The target is an AraC family transcriptional regulator from Enterobacteriaceae, possibly a single domain of it.

Target sequence: MSHQAIIQTLIEWIDEHIDQPLNIDVVAAKSGYSKWYLQRMFRAVMHQTLGDYIRQRRLLLAAEALRTTRRPIFDIAMDLGYVSQQTFSRVFRREFDRTPSDYRHNPSSMQATSY

Starting antibody Fv, numbered sequentially along each chain: VH: QVQLQQSDAELVKPGASVKISCKASGYIFSGNYMHWVKQKPEQGLEWIGYIIMVLDFIKYNEKFKGKATLTADKSSSTAYMQLNSLTSEDSAVYFCKMTPGNYWGQGTTLTVSS VL: DIVMTQSQKFMSTSLGNRVSVTCKASQNVDNNLAWFQQKPGQSPKTLIYSASNRASGVPDRFTGSGSGTDFTLTINNVQSEDLAEYFCQQNDNYPWTFGGGTKLEIK

In silico complex, binder last:
């Protein structure tokens, strides 16, 4: 099985379990590969670290939760493993150009998508 | 494997608009970034922006705000880029590119000619 | 915007030689630098990410080096299939920006 096929299968598993505690040790144990070998394969295929992929995916999950639920921002941040709401807000703003609160109230930059 | 298929080459008149499509197949996580890149002969590559389908979130290179409009149809895994008020400066090959993983479409040649 | 400069637009070499393509960033981009290969009539292909890491399937003869502002792609033992244009790109900050490209010709 090619490195691309292995990593694509792993990404599917990660995406299915992204709302659970996932660190590099957990992912490596489930994959059956050593932490070092998994990281090497993942970086070669995805052009970023496994940890960065998980953090990025969780940030997208947070944005989706802000749009689709009324959950407190604090709860969203803690469930995604951020050490504080302040840390979450800083990371979120860097990626999406607005705070979680602002995003929740004005989420779309695609207001005219039907054209 | 992930594959990106772009729409066919376009020949259009100045002032017109065009909409280029990029259909993704294979494993597709709708939270992936779909980028658009412009390449003019002898002038290299320019990043236009990206769209994240699951969020309806778009980031533009400031240079292309007003020129390009990015949209997506999540149900068909297709991203679109519309280019408005075309001039000869818009003649180029346009690529879609999906990240993470750096998957490239085959390119769509746009020729703006009177 | 971060300006990426590839000072050599054309390079010519012979099979088996070593060539080096350079790229300079207008500000520190750490190791957030990629190299792409584009063969005539084709879309770009990632060779190097994070300044020095080869993408999957890229031959060992391609190596990337440098950090901060000065970066080099080295092609050892140049093969005929290496006829292409090579671009650097920074992904440290938006907008992403690309070098102007270096066309490699094989005599």
């Amino acid at each position: 099985m090619s490195h691309q096929a292995i990593i694509q299968t792993l990404i599917e598993w990660i995406d299915e379990h992204i709302d659970q505690p996932l660190n590099i040790d957990v992912v490596a144990a489930k994959s059956g590969y050593s932490k070092w070998y998994l990281q090497r394969m993942f970086r070669a295929v995805m052009h970023q670290t496994l940890g960065d992929y998980i953090r990025q995916r969780r940030l997208l999950l947070a944005a989706e939760a802000l749009r689709t639920t009324r959950r407190p921002i604090f709860d969203i941040a803690m469930d995604l493993g951020y050490v504080s709401q302040q840390t979450f807000s800083r990371v979120f703003r860097r990626e999406f150009d607005r705070t979680p609160s602002d995003y929740r109230h004005n989420p779309s930059s695609m207001q005219a998508t039907s054209y | 494997q992930v594959q990106l298929q772009q729409s066919d080459a376009e020949l259009v008149k100045p002032g017109a608009s065009v909409k280029i499509s990029c259909k993704a197949s294979g494993y597709i996580f709708s939270g992936n970034y779909m980028h658009w890149v412009k390449q003019k002969p002898e002038q290299g590559l320019e990043w236009i922006g990206y769209i994240i389908m699951v969020l309806d979130f778009i980031k533009y290179n400031e240079k292309f705000k007003g020129k390009a409009t990015l949209t997506a149809d999540k149900s068909s895994s297709t991203a679109y880029m519309q280019l408005n008020s075309l001039t000869s400066e818009d003649s180029a090959v346009y690529f879609c590119k999906m990240t993470p993983g750096n998957y490239w479409g085959q390119g769509t040649t746009l020729t703006v000619s009177s | 915007d971060i300006v990426m400069t590839q000072s050599q637009k054309f390079m010519s070499t012979s099979l088996g030689n070593r060539v080096s393509v350079t790229c300079k960033a207008s500000q520190n981009v750490d190791n957030n630098l990629a190299w792409f290969q584009q063969k005539p009539g084709q879309s770009p292909k990632t060779l190097i990410y994070s300044a020095s890491n080869r993408a999957s399937g890229v031959p060992d003869r391609f190596t990337g080096s440098g950090s901060g502002t000065d970066f080099t792609l080295t092609i050892n033992n140049v093969q005929s299939e290496d006829l292409a244009e090579y671009f650097c790109q920074q992904n440290d900050n938006y907008p992403w920006t690309f070098g102007g490209g270096t066309k490699l010709e094989i005599k």

All structures here are computed, and every verdict on binding rests on prediction rather than experiment.

## Design 1: heavy V54S and I58T

Both mutations lie in CDR-H2, where the backbone of heavy V54 hydrogen-bonds to target R67 and that of heavy I58 to target S109. The predicted effect is neutral, so the starting design remains the current lead. Heavy T58 keeps its bond, while heavy S54 only grazes target E64 and R67. Neither original side chain seems essential.

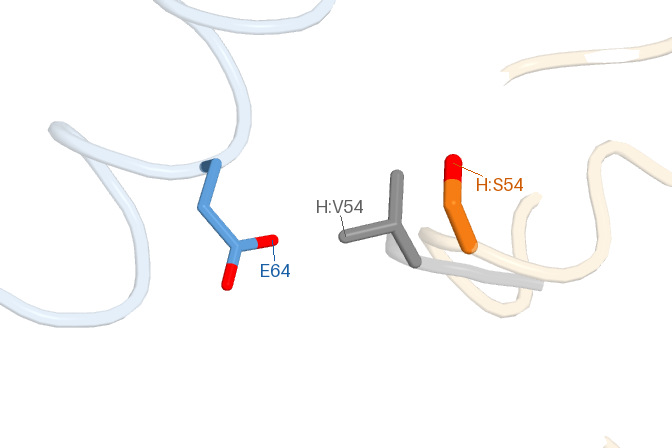
Heavy V54S beside target E64, with the old side chain gray, the new one orange and target residues blue. Dashes in these pictures mark polar contacts in a single prediction; a bond that most other predictions lack is treated as absent in the text.

## Design 2: heavy Y27E and F29P

In CDR-H1, heavy Y27 rests against target I11 and E12 and hydrogen-bonds to D15, while heavy F29 lies against target D15 and R57. The predicted effect is strongly negative, and the pair is discarded. No reliable pose emerges. Glutamate may be repelled by the acidic target residues, or proline may distort the loop.

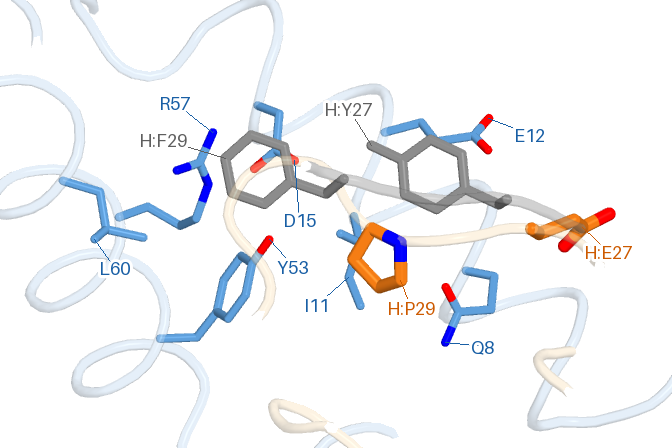
Heavy Y27E and F29P near target I11, E12, D15 and R57.

## Design 3: heavy F29E and Y103L

Heavy F29 again gives up the ring that meets target D15 and R57, and heavy Y103 in CDR-H3 only brushes target Q8 and V45. Together the mutations have a negative predicted effect and are dropped. Neither new residue holds a lasting contact, and heavy L55 leaves target E64, although heavy Y50 gains a hydrogen bond to the target E95 backbone. Glutamate may be a poor substitute for a nonpolar side chain so near target D15.

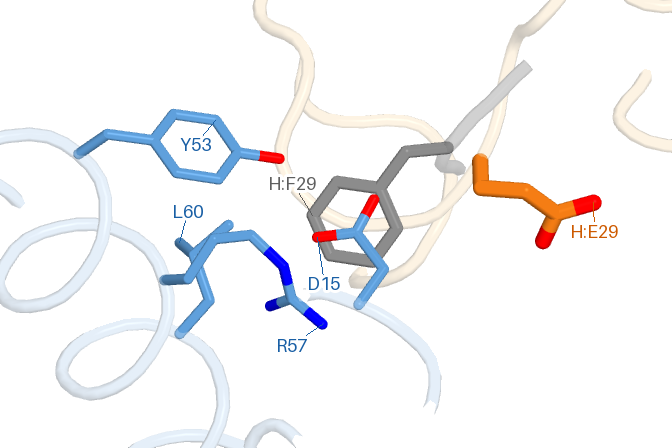
Heavy F29E with target D15, Y53, R57 and L60.

## Design 4: heavy I58V and N102D

Heavy I58 bonds through its backbone to target S109, and heavy N102 in CDR-H3 both touches and hydrogen-bonds to target H47. The predicted effect is negligible, leaving the current lead in place. Heavy V58 now leans on target M110, and heavy D102 stays against H47 without the hydrogen bond. Both replacements resemble the originals in shape, which probably makes them easy to accommodate.

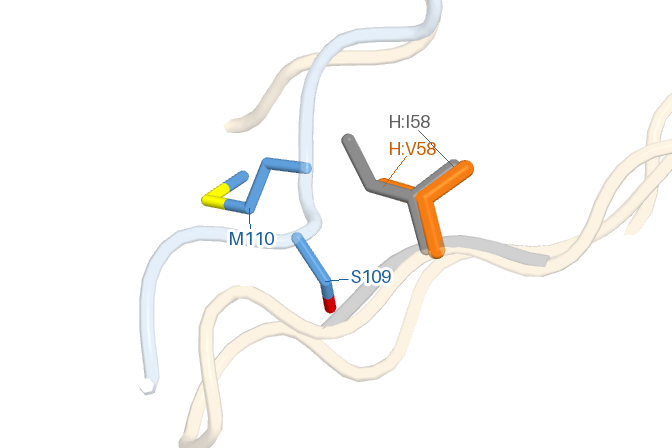
Heavy I58V next to target S109 and M110.

## Design 5: heavy Y27N and light A55H

These mutations replace heavy Y27, the partner of target I11, E12 and D15, and light A55, a CDR-L2 residue lying against target H47. Their predicted effect is sharply negative, and they are not kept. The complex cannot be modelled with confidence. A histidine may crowd H47 where alanine fits, though the two mutations cannot be judged separately.

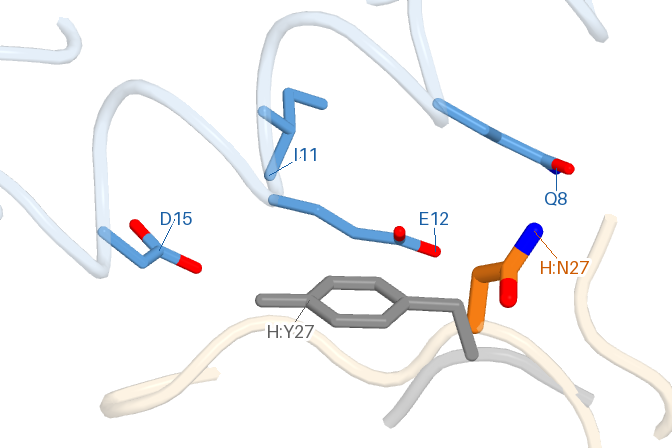
Heavy Y27N near target Q8, I11, E12 and D15, with the variant laid onto the earlier design's pose.

## Design 6: heavy G31L

Heavy G31 in CDR-H1 makes only glancing contact with target L60. On its own, the mutation has a strongly negative predicted effect and is rejected. There is no dependable pose to inspect. Leucine might seem a natural partner for L60, but the loop may need glycine's small size or its freedom to adopt unusual backbone angles.

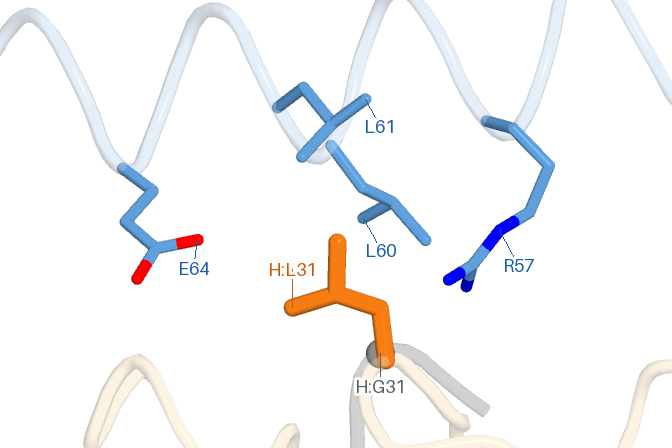
Heavy G31L among target R57, L60, L61 and E64.

## Design 7: heavy D56Y and G101N

Heavy D56 in CDR-H2 skims target R67, S108 and S109, while heavy G101 in CDR-H3 forms a backbone-to-backbone hydrogen bond with target M46. The predicted effect is severely negative, so the current lead stands. The binder finds no convincing placement. Both mutations add bulk, and a side chain at heavy 101 could disrupt the close approach that backbone pairing requires.

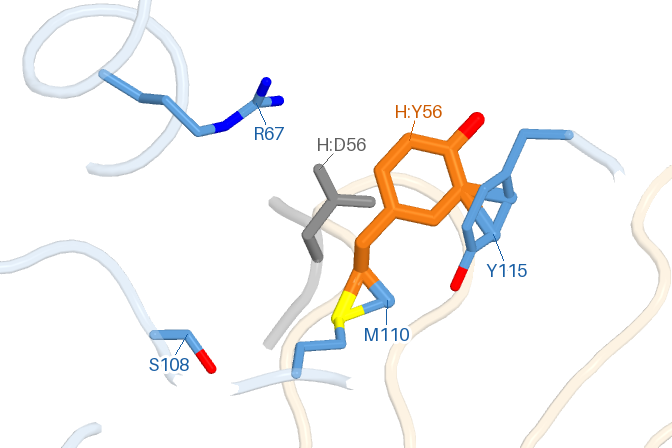
Heavy D56Y near target R67, S108 and M110.

## Design 8: heavy F57G

Heavy F57 in CDR-H2 sits against target F96. Removing its side chain has a large negative predicted effect, and the mutation is set aside. No trustworthy pose remains. Glycine leaves nothing to cover F96 and makes the loop more flexible, which suggests that this position needs a substantial nonpolar side chain.

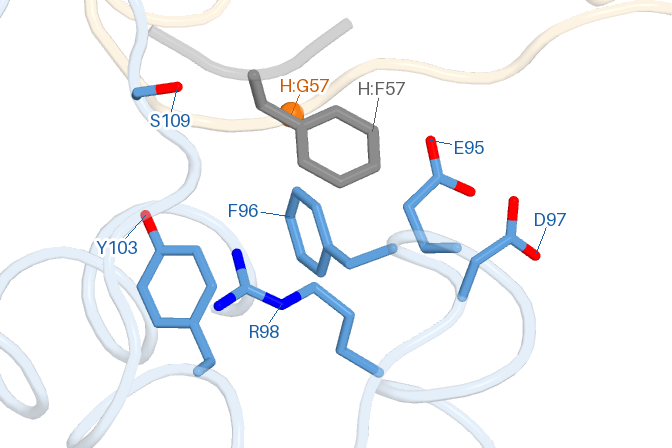
Heavy F57G with target E95, F96, D97 and Y103.

## Design 9: heavy Y33K and light R54Y

Heavy Y33 in CDR-H1 lies along target Q56 and E95 and hydrogen-bonds to E95, whereas light R54 in CDR-L2 scarcely reaches target A44. The predicted effect is negative, and neither mutation is retained. Heavy K33 forms a salt bridge with E95 but loses the Q56 contact, and light Y54 has no stable partner. A charge pair may not make up for a ring that offers both a broad surface and a hydrogen bond.

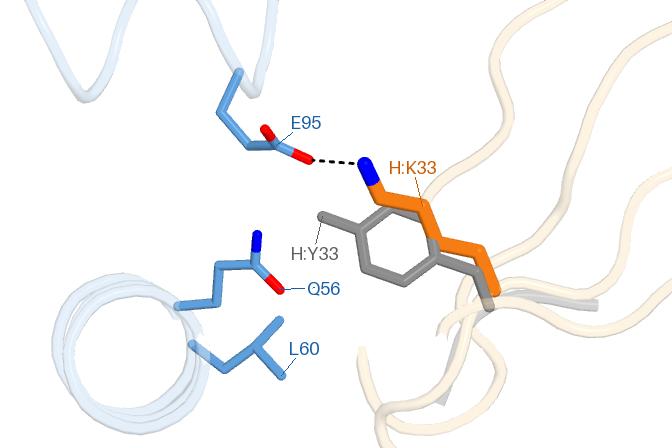
Heavy Y33K facing target Q56, L60 and E95.

## Design 10: heavy D56E and light S56P

Heavy D56 lightly contacts target R67, S108 and S109. Light S56 in CDR-L2 nestles against target A44, their backbones joined by a hydrogen bond. This design is dropped, its predicted effect being strongly negative. The modelled pose is unreliable. Proline has no backbone NH to donate and could break the pairing with A44, though the longer acid at heavy 56 may also contribute.

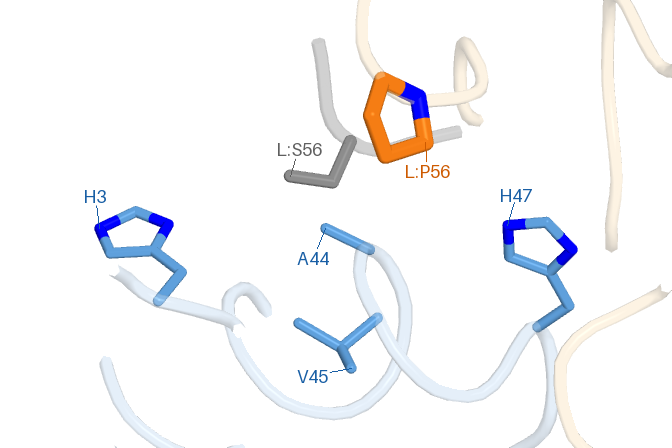
Light S56P beside target A44, V45 and H47.

## Design 11: heavy Y27L and G31N

Heavy Y27 engages target I11, E12 and D15, and heavy G31 just reaches target L60. The pair has a negative predicted effect and is not adopted. Heavy L27 now meets target Q8, and heavy N31 presses against target Y53, R57 and L60. Hydrogen bonds appear from heavy S30, Y33 and Y50, but heavy P100 loses target Y53. A side chain at heavy 31 may shift the binder, gaining local contacts at the expense of overall fit.

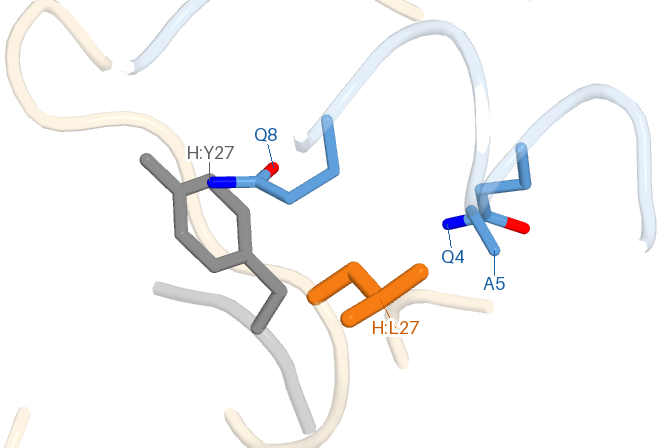
Heavy Y27L near target Q4, A5 and Q8, with the old binder laid onto the new pose.

## Design 12: heavy I52A and I58R

In CDR-H2, heavy I52 covers target L60, and the heavy I58 backbone bonds to target S109. Here the predicted effect is markedly negative, and the current lead is unchanged. Heavy A52 makes no persistent contact, and heavy R58 merely grazes target M110, Q111 and T113. Uncovering L60 is a plausible cost, although the long, charged arginine may share the blame.

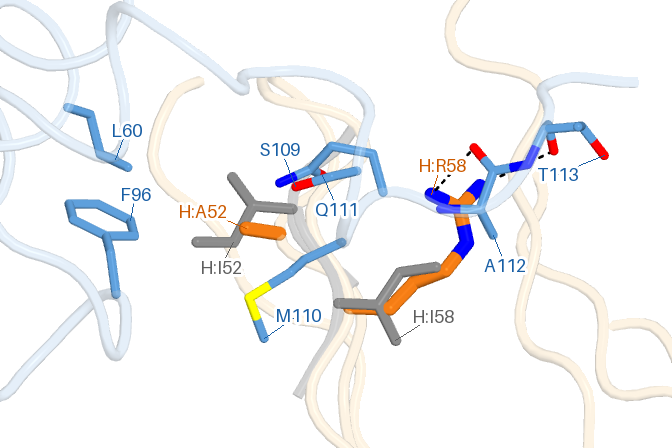
Heavy I52A and I58R with target L60, F96, S109 and M110.

## Design 13: heavy F57I

Heavy F57, the ring against target F96, becomes a branched aliphatic residue. The predicted effect is positive, and this design becomes the current lead. Heavy I57 contacts both target F96 and target Y103. Heavy Y33 reaches target L60, and hydrogen bonds link the heavy S30 backbone to target R57 and heavy Y50 to the target E95 backbone, while heavy Y27 loses its original contacts. Taken with F57G, this suggests that the site needs nonpolar bulk and that isoleucine's shape suits it better than a flat ring.

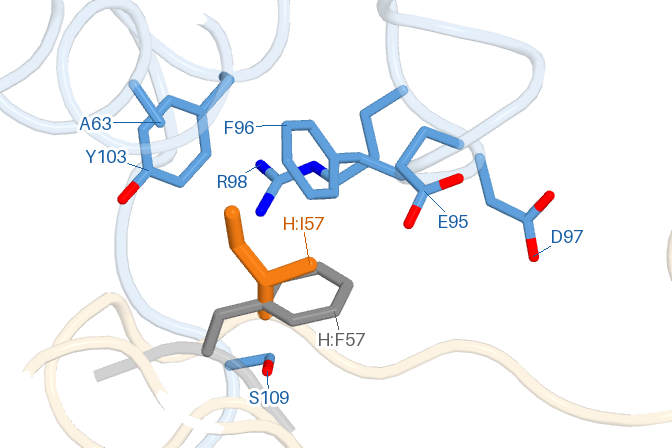
Heavy F57I among target A63, F96, D97 and Y103.

## Design 14: heavy G31S and light A55I

In the current lead, heavy G31 brushes target R57 and L60, and light A55 brushes target H47. Enlarging both gives a negative predicted effect, so neither mutation carries forward. Heavy S31 hydrogen-bonds to target R57 and E64 and touches L60, and light I55 meets H47. However, heavy S30 trades its bond to target R57 for one to D15, and heavy N102 loses its bond to H47. The added side chains may be displacing their neighbors' interactions.

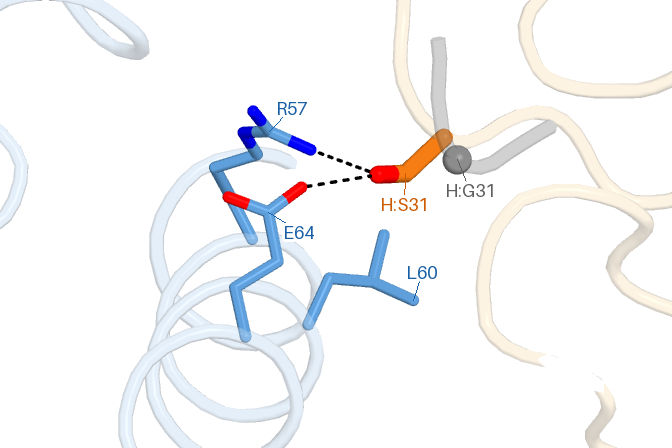
Heavy G31S with target R57, L60 and E64.

## Design 15: heavy F29Y and D56L

Heavy F29 now rests on target I11, and heavy D56 lies against target S108 and S109, hydrogen-bonding to S108 and the S109 backbone. The predicted effect is negative, and the F57I design stays the current lead. Heavy Y29 adds contact with target M46, but heavy L56 only skims target R67 and P107, and heavy Y33 leaves target L60. Leucine's side chain cannot hydrogen-bond to the serines, which is a likely cost.

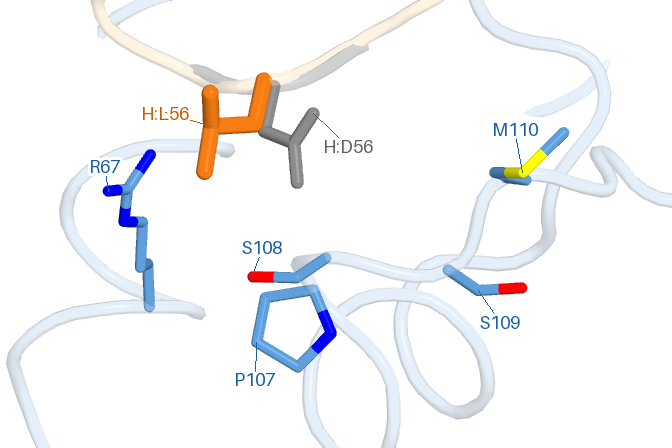
Heavy D56L near target R67, P107, S108 and S109.

## Design 16: heavy F29I and light Y49N

Heavy F29 touches target I11. Light Y49, a framework residue, lies against target R43 and H47 and hydrogen-bonds to the R43 backbone. With a positive predicted effect, this pair joins F57I in the current lead. Heavy I29 keeps I11, and light N49 keeps H47 and the hydrogen bond. Heavy P100 settles against target Y53, heavy N102 against H47, and heavy D56 pairs backbones with target S109. Smaller side chains that preserve these contacts may let the binder sit closer, though neither mutation can be credited alone.

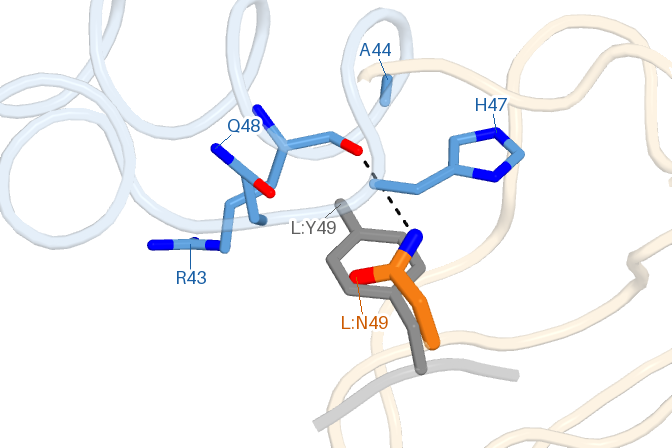
Light Y49N with target R43, A44, H47 and Q48.

## Design 17: heavy Y27N and N102D

Heavy Y27 now lies against target Q8 and E12, hydrogen-bonding to E12, and heavy N102 touches target H47. The predicted effect is positive, and both mutations enter the current lead. Heavy N27 hardly reaches Q8, heavy D102 stays against H47, and heavy K74 comes near the similarly charged target R67. These contacts do not explain the gain. Y27N appears in the strongly negative design 5 and N102D in the neutral design 4, so their effects seem to depend on the surrounding sequence.

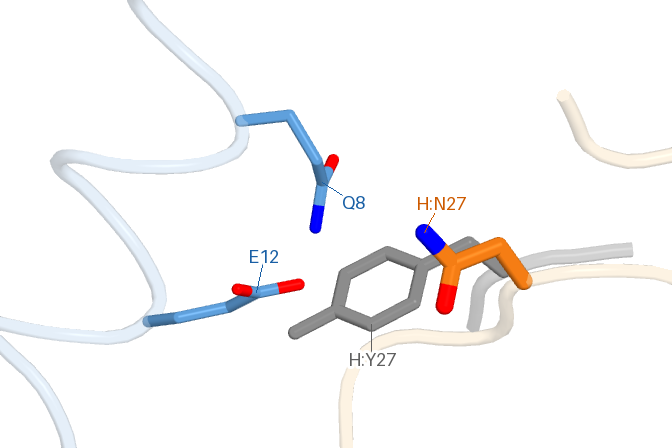
Heavy Y27N beside target Q8 and E12.

## Design 18: heavy L55R and P100R

Heavy L55 in CDR-H2 fits against target L60, A63 and E64, its backbone bonding to target R67 and Y103. Heavy P100 in CDR-H3 sits on target M46 and Y53. The predicted effect is strongly negative, and the mutations are discarded. No credible pose is found. Both place a long, charged side chain against largely nonpolar surface, and losing proline may also loosen CDR-H3.

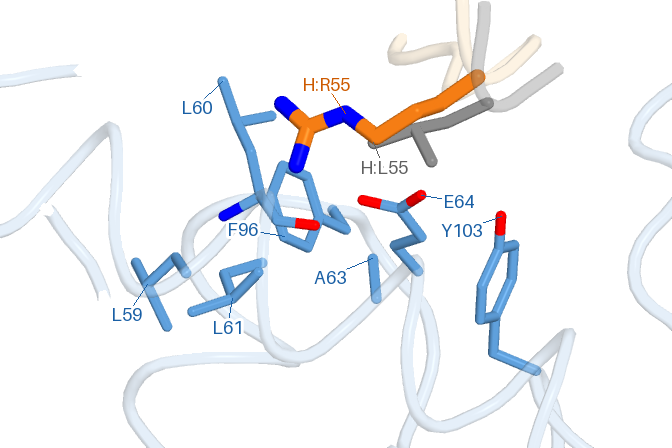
Heavy L55R among target L60, A63, E64 and F96, with the variant laid onto the earlier design's pose.

## What the predictions favor

The best overall is design 17, which carries heavy Y27N, F29I, F57I and N102D and light Y49N. Its modelled interface is confident, and it is predicted to bind far better than the starting design.

Final sequence: VH: QVQLQQSDAELVKPGASVKISCKASGNIISGNYMHWVKQKPEQGLEWIGYIIMVLDIIKYNEKFKGKATLTADKSSSTAYMQLNSLTSEDSAVYFCKMTPGDYWGQGTTLTVSS VL: DIVMTQSQKFMSTSLGNRVSVTCKASQNVDNNLAWFQQKPGQSPKTLINSASNRASGVPDRFTGSGSGTDFTLTINNVQSEDLAEYFCQQNDNYPWTFGGGTKLEIK

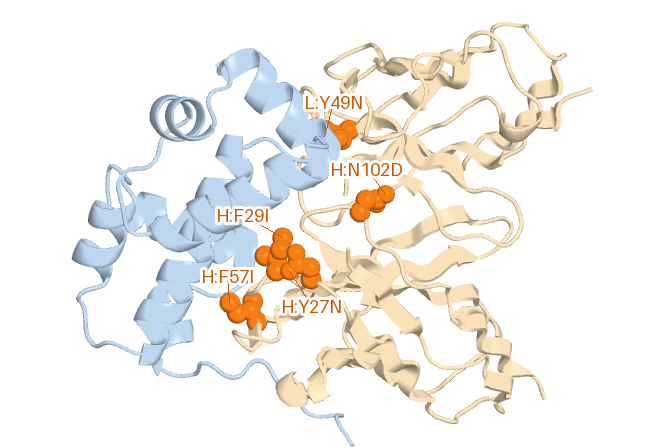
The whole final complex, with the target pale blue, the binder pale orange and side chains that differ from the start as orange spheres.

The predictions favor aliphatic side chains at heavy 52, 55 and 57 over target L60, A63, F96 and Y103, with the clearest evidence for isoleucine at heavy 57. Beside this patch, they favor tyrosine at heavy 33 for target Q56 and E95, and a short aspartate at heavy 56 near target S108 and S109. Heavy Y50 and light Y94 also hydrogen-bond to target E95, and heavy K59 forms a salt bridge with target D97, though these positions are untested.

Around target R43 to H47, compact residues and backbone pairing are preferred. Heavy P100 covers target M46 and Y53, heavy G101 bonds to M46, and light S56 bonds to target A44. Heavy D102 and light N49 flank target H47.

The predictions argue against any side chain at heavy 31 and against stripping heavy 57. With less certainty, because these mutations come in pairs, they disfavor shrinking heavy 52, enlarging light 55 or heavy 101, proline at light 56, and arginine at heavy 55 or 100. For this target, added contacts appear to help only when the nonpolar fit and close backbone approach are preserved.